# Mutating a nanobody against an IS402-like domain protein

The target was an insertion element IS402-like domain-containing protein from Burkholderiaceae, and the sequence used may represent one domain of it.

Target sequence: MLQIPLTDADWARVQSLFPVVSSGRGRPRRSDREILNAILWVQQTKEKWHRLPATFPPQQTCYLRYMAWKKTGVLDQVNERLPLCDHELSTC

The site was mostly helical, mixing hydrophobic side chains with polar and charged ones. The binder was a nanobody (VHH), with binding loops CDR1, CDR2 and CDR3.

Starting nanobody: ELQLVESGGGLVQAGGSLTVSCAASGFNIDFFTVGWSRQAPGKERELVAGIRMSDSTKYADTVKGRFTISRDNAKNTLYLQMNSLKPEDTAMYYCARFINLDSPTGTADYWGQGTQVTVSG

Predicted structure:
Amino acid sequence: MLQIPLTDADWARVQSLFPVVSSGRGRPRRSDREILNAILWVQQTKEKWHRLPATFPPQQTCYLRYMAWKKTGVLDQVNERLPLCDHELSTC
Amino acid sequence: ELQLVESGGGLVQAGGSLTVSCAASGFNIDFFTVGWSRQAPGKERELVAGIRMSDSTKYADTVKGRFTISRDNAKNTLYLQMNSLKPEDTAMYYCARFINLDSPTGTADYWGQGTQVTVSG
Repeated sequence: MLQIPLTDADWARVQSLFPVVSSGRGRPRRSDREILNAILWVQQTKEKWHRLPATFPPQQTCYLRYMAWKKTGVLDQVNERLPLCDHELSTC
Repeated sequence: ELQLVESGGGLVQAGGSLTVSCAASGFNIDFFTVGWSRQAPGKERELVAGIRMSDSTKYADTVKGRFTISRDNAKNTLYLQMNSLKPEDTAMYYCARFINLDSPTGTADYWGQGTQVTVSG
């Protein structure tokens, strides 16, 4: 079962899909990691977006980023690099 | 407990059409690559069609232009519309949740039980 929030090791497997975008004096793109954690939480729990816990970025931000990353194929590549082990006796 | 349950297979004349469907439970198909593979007697299972989260699709060359994959996320159901069927399309058709579509067989972590499609000429 994938750990949510992602471990540093699991994040490293997908980090290259989320290039740093300069927007001034910002820190590294940790908001992409936090948004991805929210998307994966919704995927794993099957909860509705409005149920997203307040410990994640705002739900509207997460949902809009989910739609964008879904359309561009970023999430398809995340799924390929972070295989889900939610079936019994399957490899993880 | 993940399940993929295919239905809609049957006997059809060459040149005919058939739709097979796959009801998924235990996961939301909107978050995964899903699709169809088939296995004819004496042959290896081969990828037929897949649809990604991005809605991009992949089809085997032997079915392009004749088969259309689609999904209904509200019903959590996957479809394969098969037109202009040929005897060579005779196979057991399996629904799958794919990790990727890169190989001729596809790499999947869940398979359904299959539904038989038989095309008589």

Residues were numbered sequentially along each chain, not by an antibody scheme. At the start, CDR1 met target Gln43, Tyr66, Lys70, Asn79 and Leu84. CDR2 met target Lys70, Leu75 and Asp76, and CDR3 lay against target Glu80. Each mutant was made from the working design, meaning the best design up to that point. All structures and binding effects were model predictions, and experiments might show something different.

## 1. F31M

Binder Phe31, in CDR1, rested against target Gln43 and Tyr66 and had a backbone hydrogen bond to Asn79. Benchmarked against the starting design, the F31M mutant ranked higher for predicted binding and became the working design.

Met31 kept those contacts, reached target Val42 and added a backbone hydrogen bond to Gln43. Elsewhere, binder Ile99 met target Pro83, while binder Met53 lost its packing against target Asp76. A flexible hydrophobic chain probably fitted this patch better than a rigid ring.

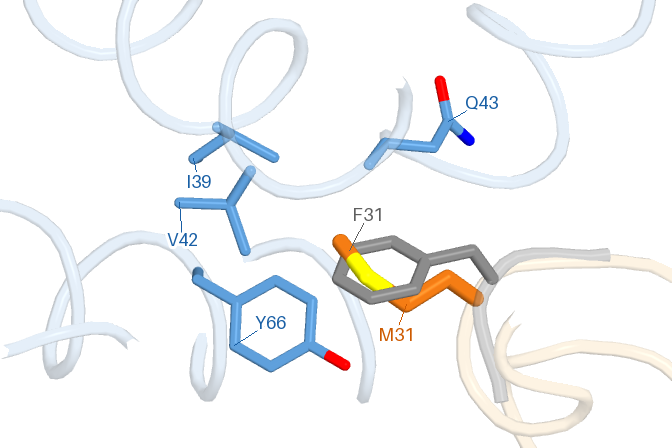
F31M near target Ile39, Val42, Gln43 and Tyr66, with the old side chain gray, the new one orange and target residues blue. In every panel, a dashed line is a polar contact in that particular model; the text follows the consensus of the predictions, so the two can differ.

## 2. M53R

Binder Met53, in CDR2, lay against target Lys70 and Leu75, with a backbone hydrogen bond to Asp76. Assuming the binder acquired M53R, the complex was predicted to be far less stable, and Met53 stayed.

The mutant could not be placed reliably on the target. Arginine may have been unsuitable because it brought a positive charge toward target Lys70 and the hydrophobic Leu75.

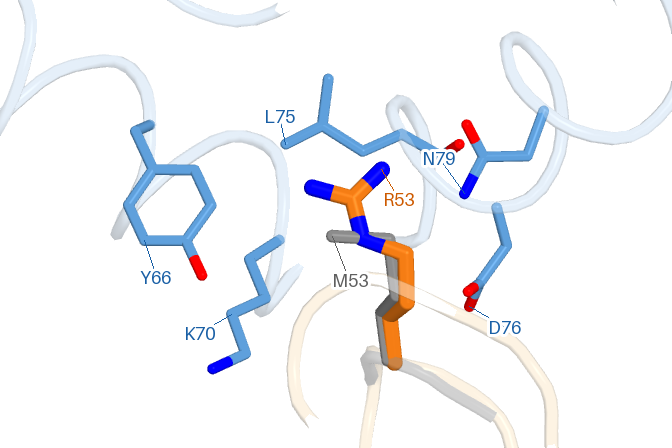
M53R laid onto the earlier design's pose, near target Lys70, Leu75 and Asp76.

## 3. D109L

Binder Asp109, in CDR3, had no lasting contact with the target. D109L was expected to raise affinity, and it joined F31M in the working design.

Leu109 only grazed target Leu84. Replacing a carboxylate with a hydrocarbon near a hydrophobic residue may have helped, although so light a contact did not fully explain the gain.

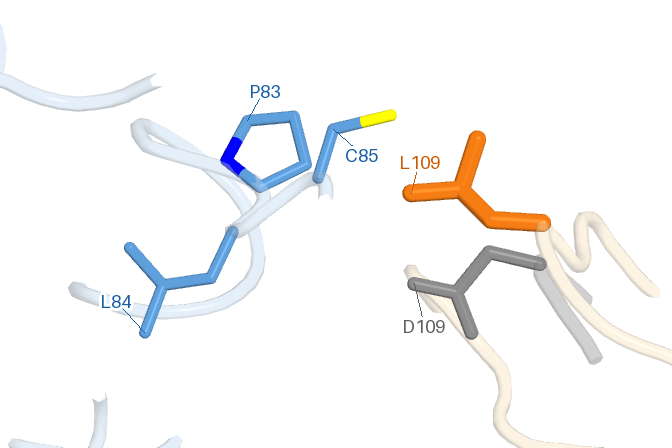
D109L with target Pro83, Leu84 and Cys85.

## 4. G106A

Binder Gly106, also in CDR3, made no consistent target contact. On this prediction, G106A would make binding about the same, so it was not kept.

Ala106 did not engage the target either, though binder Met53 regained its packing against target Asp76. Alanine restricts a backbone more than glycine does, and the loop apparently tolerated this without benefiting.

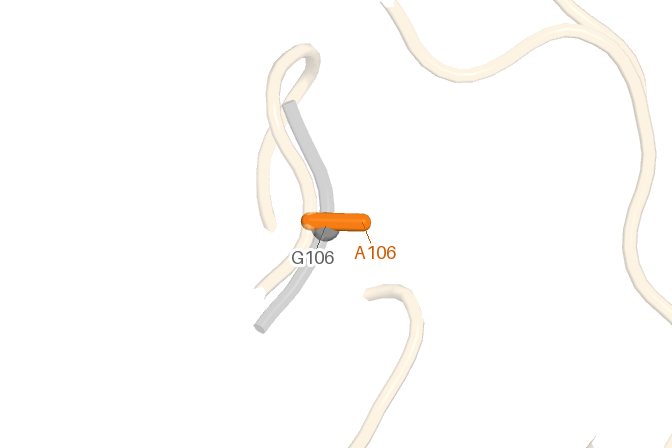
G106A, with no target residue close enough to draw.

## 5. I29V

Binder Ile29 sat in CDR1 without a regular partner on the target. The I29V mutant was predicted to leave the binder about as able to bind as before, and the working design was unchanged.

Val29 also stayed out of the interface. Both side chains are branched and hydrophobic, so valine probably filled much the same role within the loop.

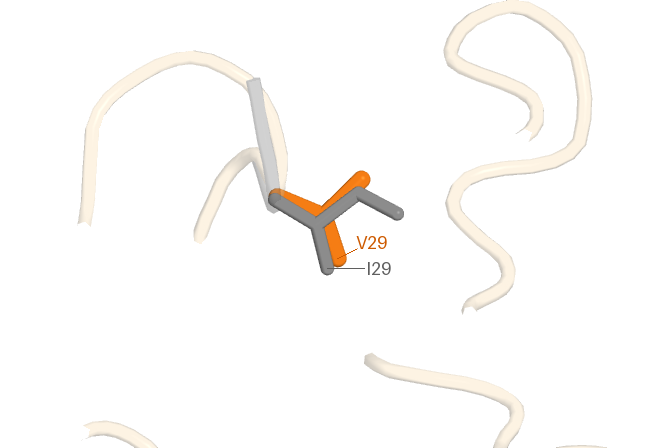
I29V, with no target residue within drawing distance.

## 6. F27R

Binder Phe27, in CDR1, brushed target Lys46. Given F27R, the mutant was expected to fall far short of the working design in binding, and it was set aside.

Arg27 lay against target Lys46, and binder Glu1 formed a salt bridge with the same lysine. However, binder Met31 lost its contacts with target Val42 and Tyr66 and its backbone hydrogen bond to Gln43. Phe27 may have supported the loop shape that seated Met31, which seemed to matter more than the new contacts.

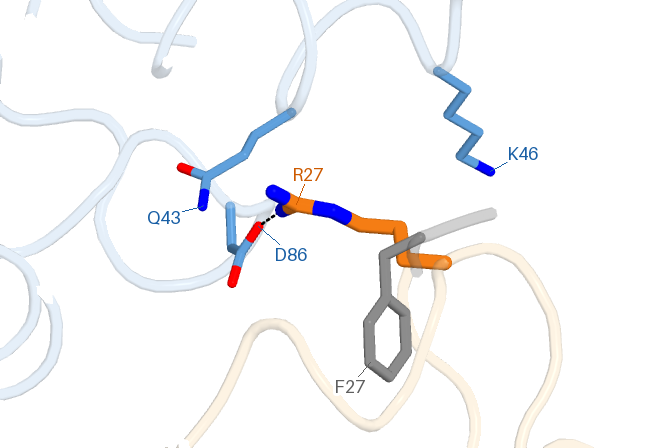
F27R with target Gln43, Lys46 and Asp86.

## 7. S54T

Binder Ser54, in CDR2, hydrogen-bonded to target Asp76 through both backbone and side chain. Benchmarked against the working design, S54T ranked about equally for predicted binding and was not carried forward.

Thr54 kept only the backbone bond. Binder Thr33 gained a hydrogen bond to target Asp76, and binder Met53 settled against that aspartate as binder Arg52 lost its packing there. Binder Phe32 also met target Asn79. These gains and losses may have roughly cancelled.

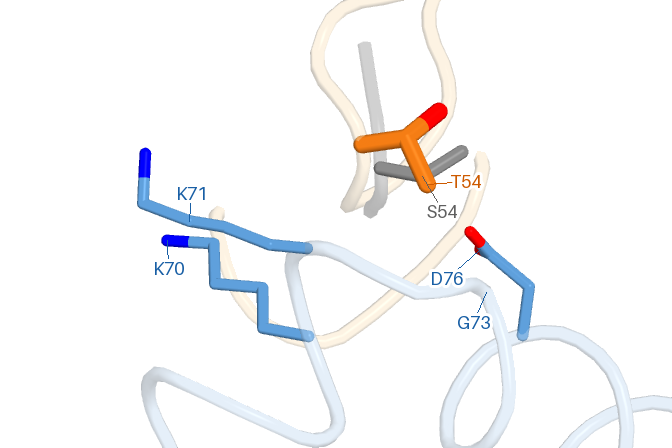
S54T with target Lys70, Lys71, Gly73 and Asp76.

## 8. M53H

Binder Met53 still touched target Lys70 and Leu75 and held its backbone hydrogen bond to Asp76. With M53H in the binder, the modelled complex was far less stable, and methionine was retained.

No dependable binding arrangement emerged. Histidine is usually neutral, so charge alone was unlikely to explain both this result and M53R. More plausibly, the position needed a pliable nonpolar side chain, which neither replacement offered.

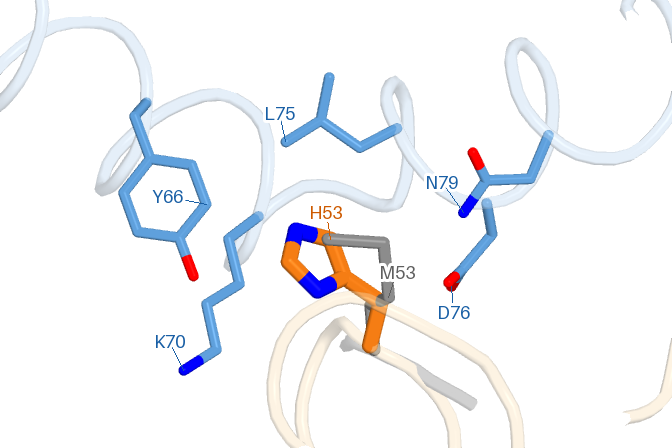
M53H with target Tyr66, Lys70, Leu75, Asp76 and Asn79.

## 9. Y110E

Binder Tyr110, in CDR3, hydrogen-bonded to the backbone of target Asp86. Y110E was expected to lower affinity and was dropped.

Glu110 had no persistent target contact. The shorter side chain probably could not reproduce the hydrogen bond, and its negative charge may have been unwelcome near the aspartate.

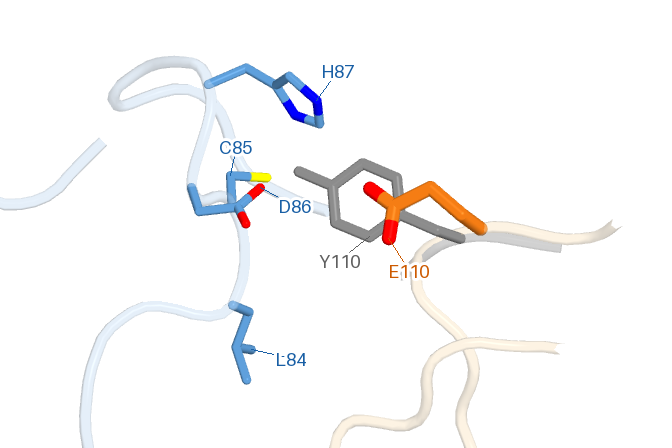
Y110E with target Leu84, Cys85, Asp86 and His87.

## 10. S56E

Binder Ser56, in CDR2, did not steadily touch the target. On this prediction, S56E would make binding stronger, and it entered the working design alongside F31M and D109L.

Glu56 had no lasting target contact either. Instead, binder Arg52 gained salt bridges to target Asp76 and Glu80, and binder Met53 again rested against Asp76. The benefit appeared to be indirect, perhaps from a shift in CDR2 that presented Arg52 better to the acidic residues.

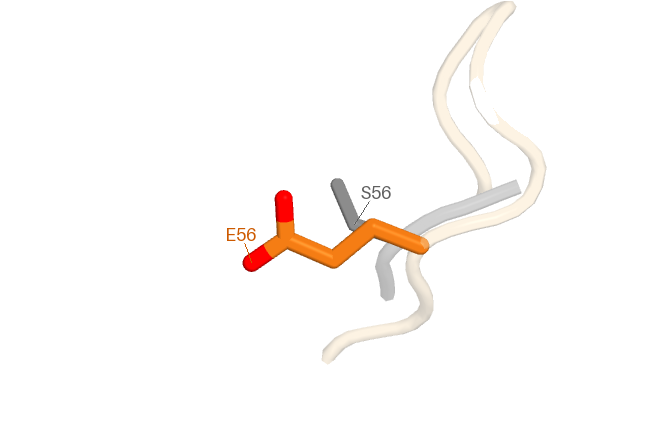
S56E, with no target residue near enough to show.

## 11. T107K

Binder Thr107, in CDR3, lacked a stable target contact. The T107K mutant was predicted to leave the binder about equally able to bind, so Thr107 stayed.

Lys107 found no partner on the target. Although the site contained acidic residues, the added positive charge was probably too distant to help.

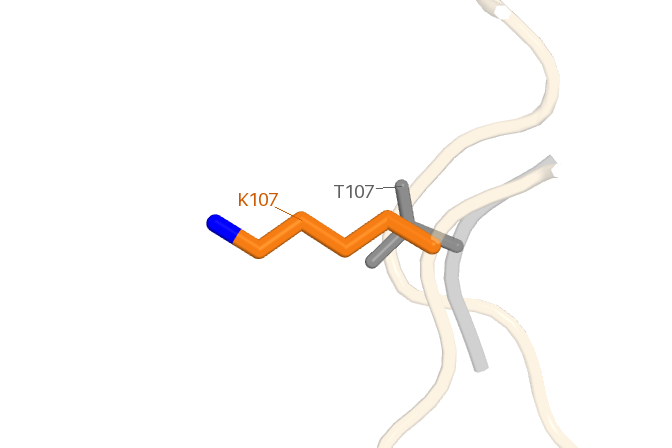
T107K, with no target residue close enough to appear.

## 12. L109Y

Binder Leu109, in CDR3, had once grazed target Leu84 but had no consistent contact in the current working design. Given L109Y, the mutant was expected to roughly equal that design in binding, and leucine was kept.

Tyr109 touched target Leu84 only lightly. Since leucine and tyrosine fared alike, the earlier gain here may have come more from removing aspartate than from any precise fit.

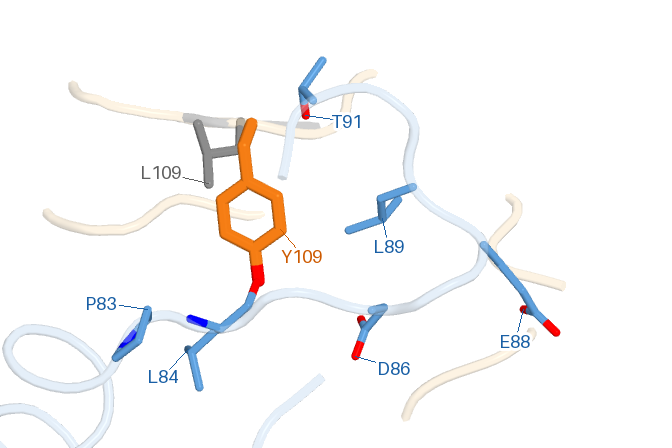
L109Y with target residues including Pro83, Leu84, Asp86 and Leu89.

## 13. D102T

Binder Asp102, in CDR3, sat close to another negative charge, target Glu80. Benchmarked against the working design, D102T ranked about the same for computed binding and was not adopted.

Thr102 removed the like-charge pairing but made no firm contact of its own, while binder Ile99 gained contact with target Pro83. The repulsion may have been mild to begin with, as is common when water screens charges.

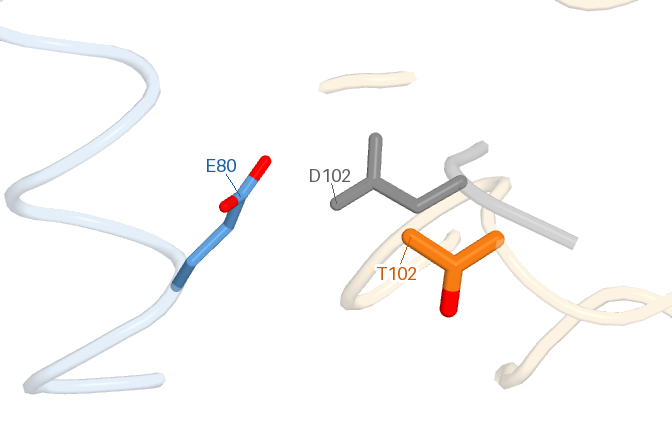
D102T with target Glu80.

## 14. T33N

Binder Thr33, in CDR1, made glancing contact with target Asp76. Assuming the binder acquired T33N, the complex was predicted to be far less stable, and the mutation was discarded.

The mutant's position on the target was uncertain, and the light original contact did not explain so large a loss. Threonine's branched side chain may have supported the local structure in a way asparagine could not.

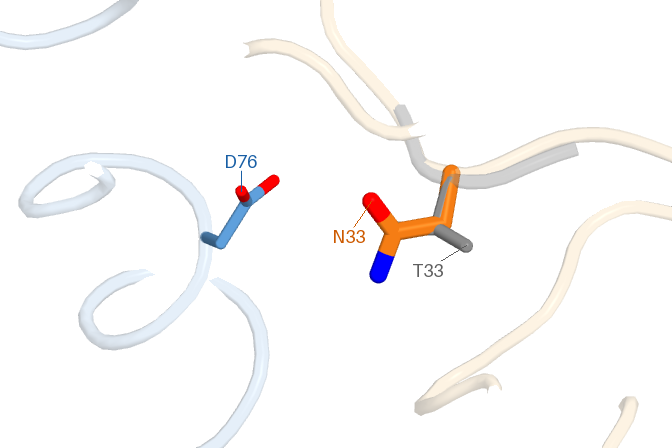
T33N with target Asp76.

## 15. S54Y

Binder Ser54 now lay against target Lys71 and retained its backbone hydrogen bond to Asp76. S54Y was expected to lower affinity sharply, so serine remained.

The prediction did not settle on a reliable complex. Because threonine had been tolerated earlier, size was the likely problem: this part of CDR2 seemed to have room for an extra methyl group but not an aromatic ring.

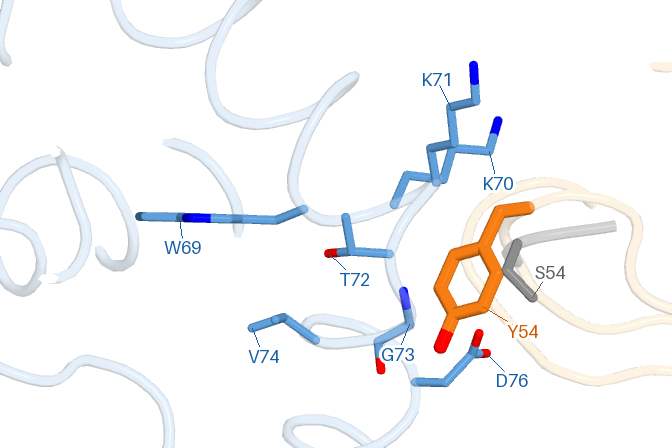
S54Y laid onto the earlier design's pose, near target Lys70, Lys71, Gly73 and Asp76.

## 16. M31F

Binder Met31 nestled against target Val42, Gln43 and Tyr66, with backbone hydrogen bonds to Gln43 and Asn79. M31F restored the starting residue. On this prediction, it would make binding much weaker, and it was not kept.

Phe31 touched the same residues but lacked the backbone bond to target Gln43. A new hydrogen bond from binder Asp30 to target Tyr66 did not compensate. Together with the first mutant, this suggested that methionine's advantage lay partly in allowing the backbone to approach Gln43.

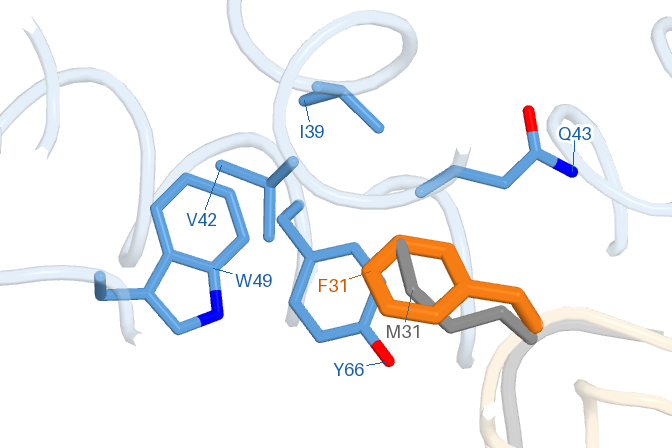
M31F with target Ile39, Val42, Gln43, Trp49 and Tyr66.

## 17. M31Q

Binder Met31 again began against target Val42, Gln43 and Tyr66, with its backbone bonded to Gln43 and Asn79. The M31Q mutant was predicted to leave the binder far less able to bind, and Met31 stayed.

No trustworthy placement was found for the mutant. Glutamine resembles methionine in length and flexibility but ends in a polar amide, so the patch probably required hydrophobic character as well as a suitable shape.

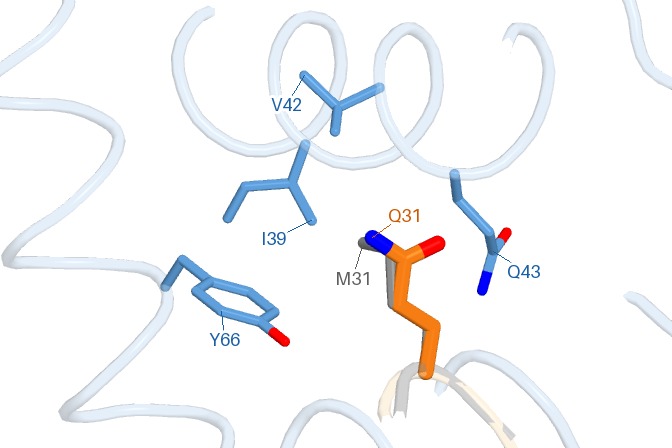
M31Q laid onto the earlier design's pose, near target Ile39, Val42, Gln43 and Tyr66.

## The final design

The best design overall was mutant 10, carrying F31M, S56E and D109L. It ranked far above the start for predicted binding, and its interface was modelled with moderate confidence.

Final nanobody: ELQLVESGGGLVQAGGSLTVSCAASGFNIDMFTVGWSRQAPGKERELVAGIRMSDETKYADTVKGRFTISRDNAKNTLYLQMNSLKPEDTAMYYCARFINLDSPTGTALYWGQGTQVTVSG

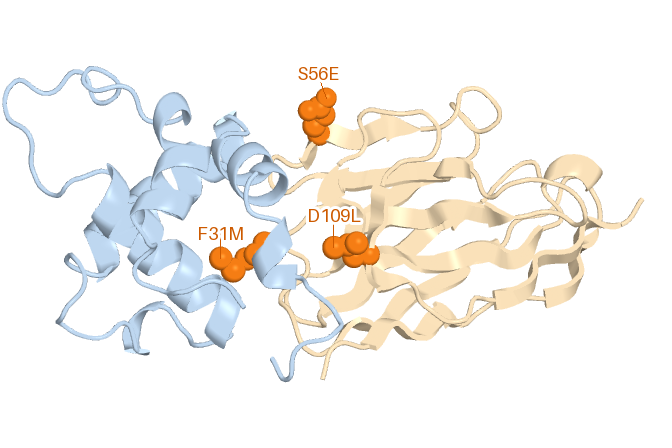
The whole final complex, with the target pale blue, the binder pale orange and side chains that differ from the start as orange spheres.

## What this target wants from a binder

The predictions favored flexible hydrophobic side chains at binder positions 31 and 53. Methionine was the best residue tried at both, facing target Val42, Gln43 and Tyr66 from CDR1 and target Lys70, Leu75 and Asp76 from CDR2. Backbone hydrogen bonds to target Gln43, Asn79 and Asp76 accompanied this packing.

Complementary charges surrounded these contacts. Binder Asp30 paired with target Lys70, binder Arg52 with target Asp76 and Glu80, and binder Arg97 with target Asp86, although none of these binder residues was mutated to test its contribution. Elsewhere in the binder, the predictions favored a small residue at 54, glutamate at 56 and leucine or tyrosine at 109, along with keeping Phe27, Thr33 and Tyr110.

They disfavored polar or charged replacements for either methionine, phenylalanine at 31, bulk at 54 and acidic residues at 109 or 110. The mutations tried at 29, 102, 106 and 107 made little predicted difference. Light contact was no sign that a position could be changed freely: Phe27 and Thr33 hardly met the target, yet the replacement tried for each brought a large loss in predicted binding.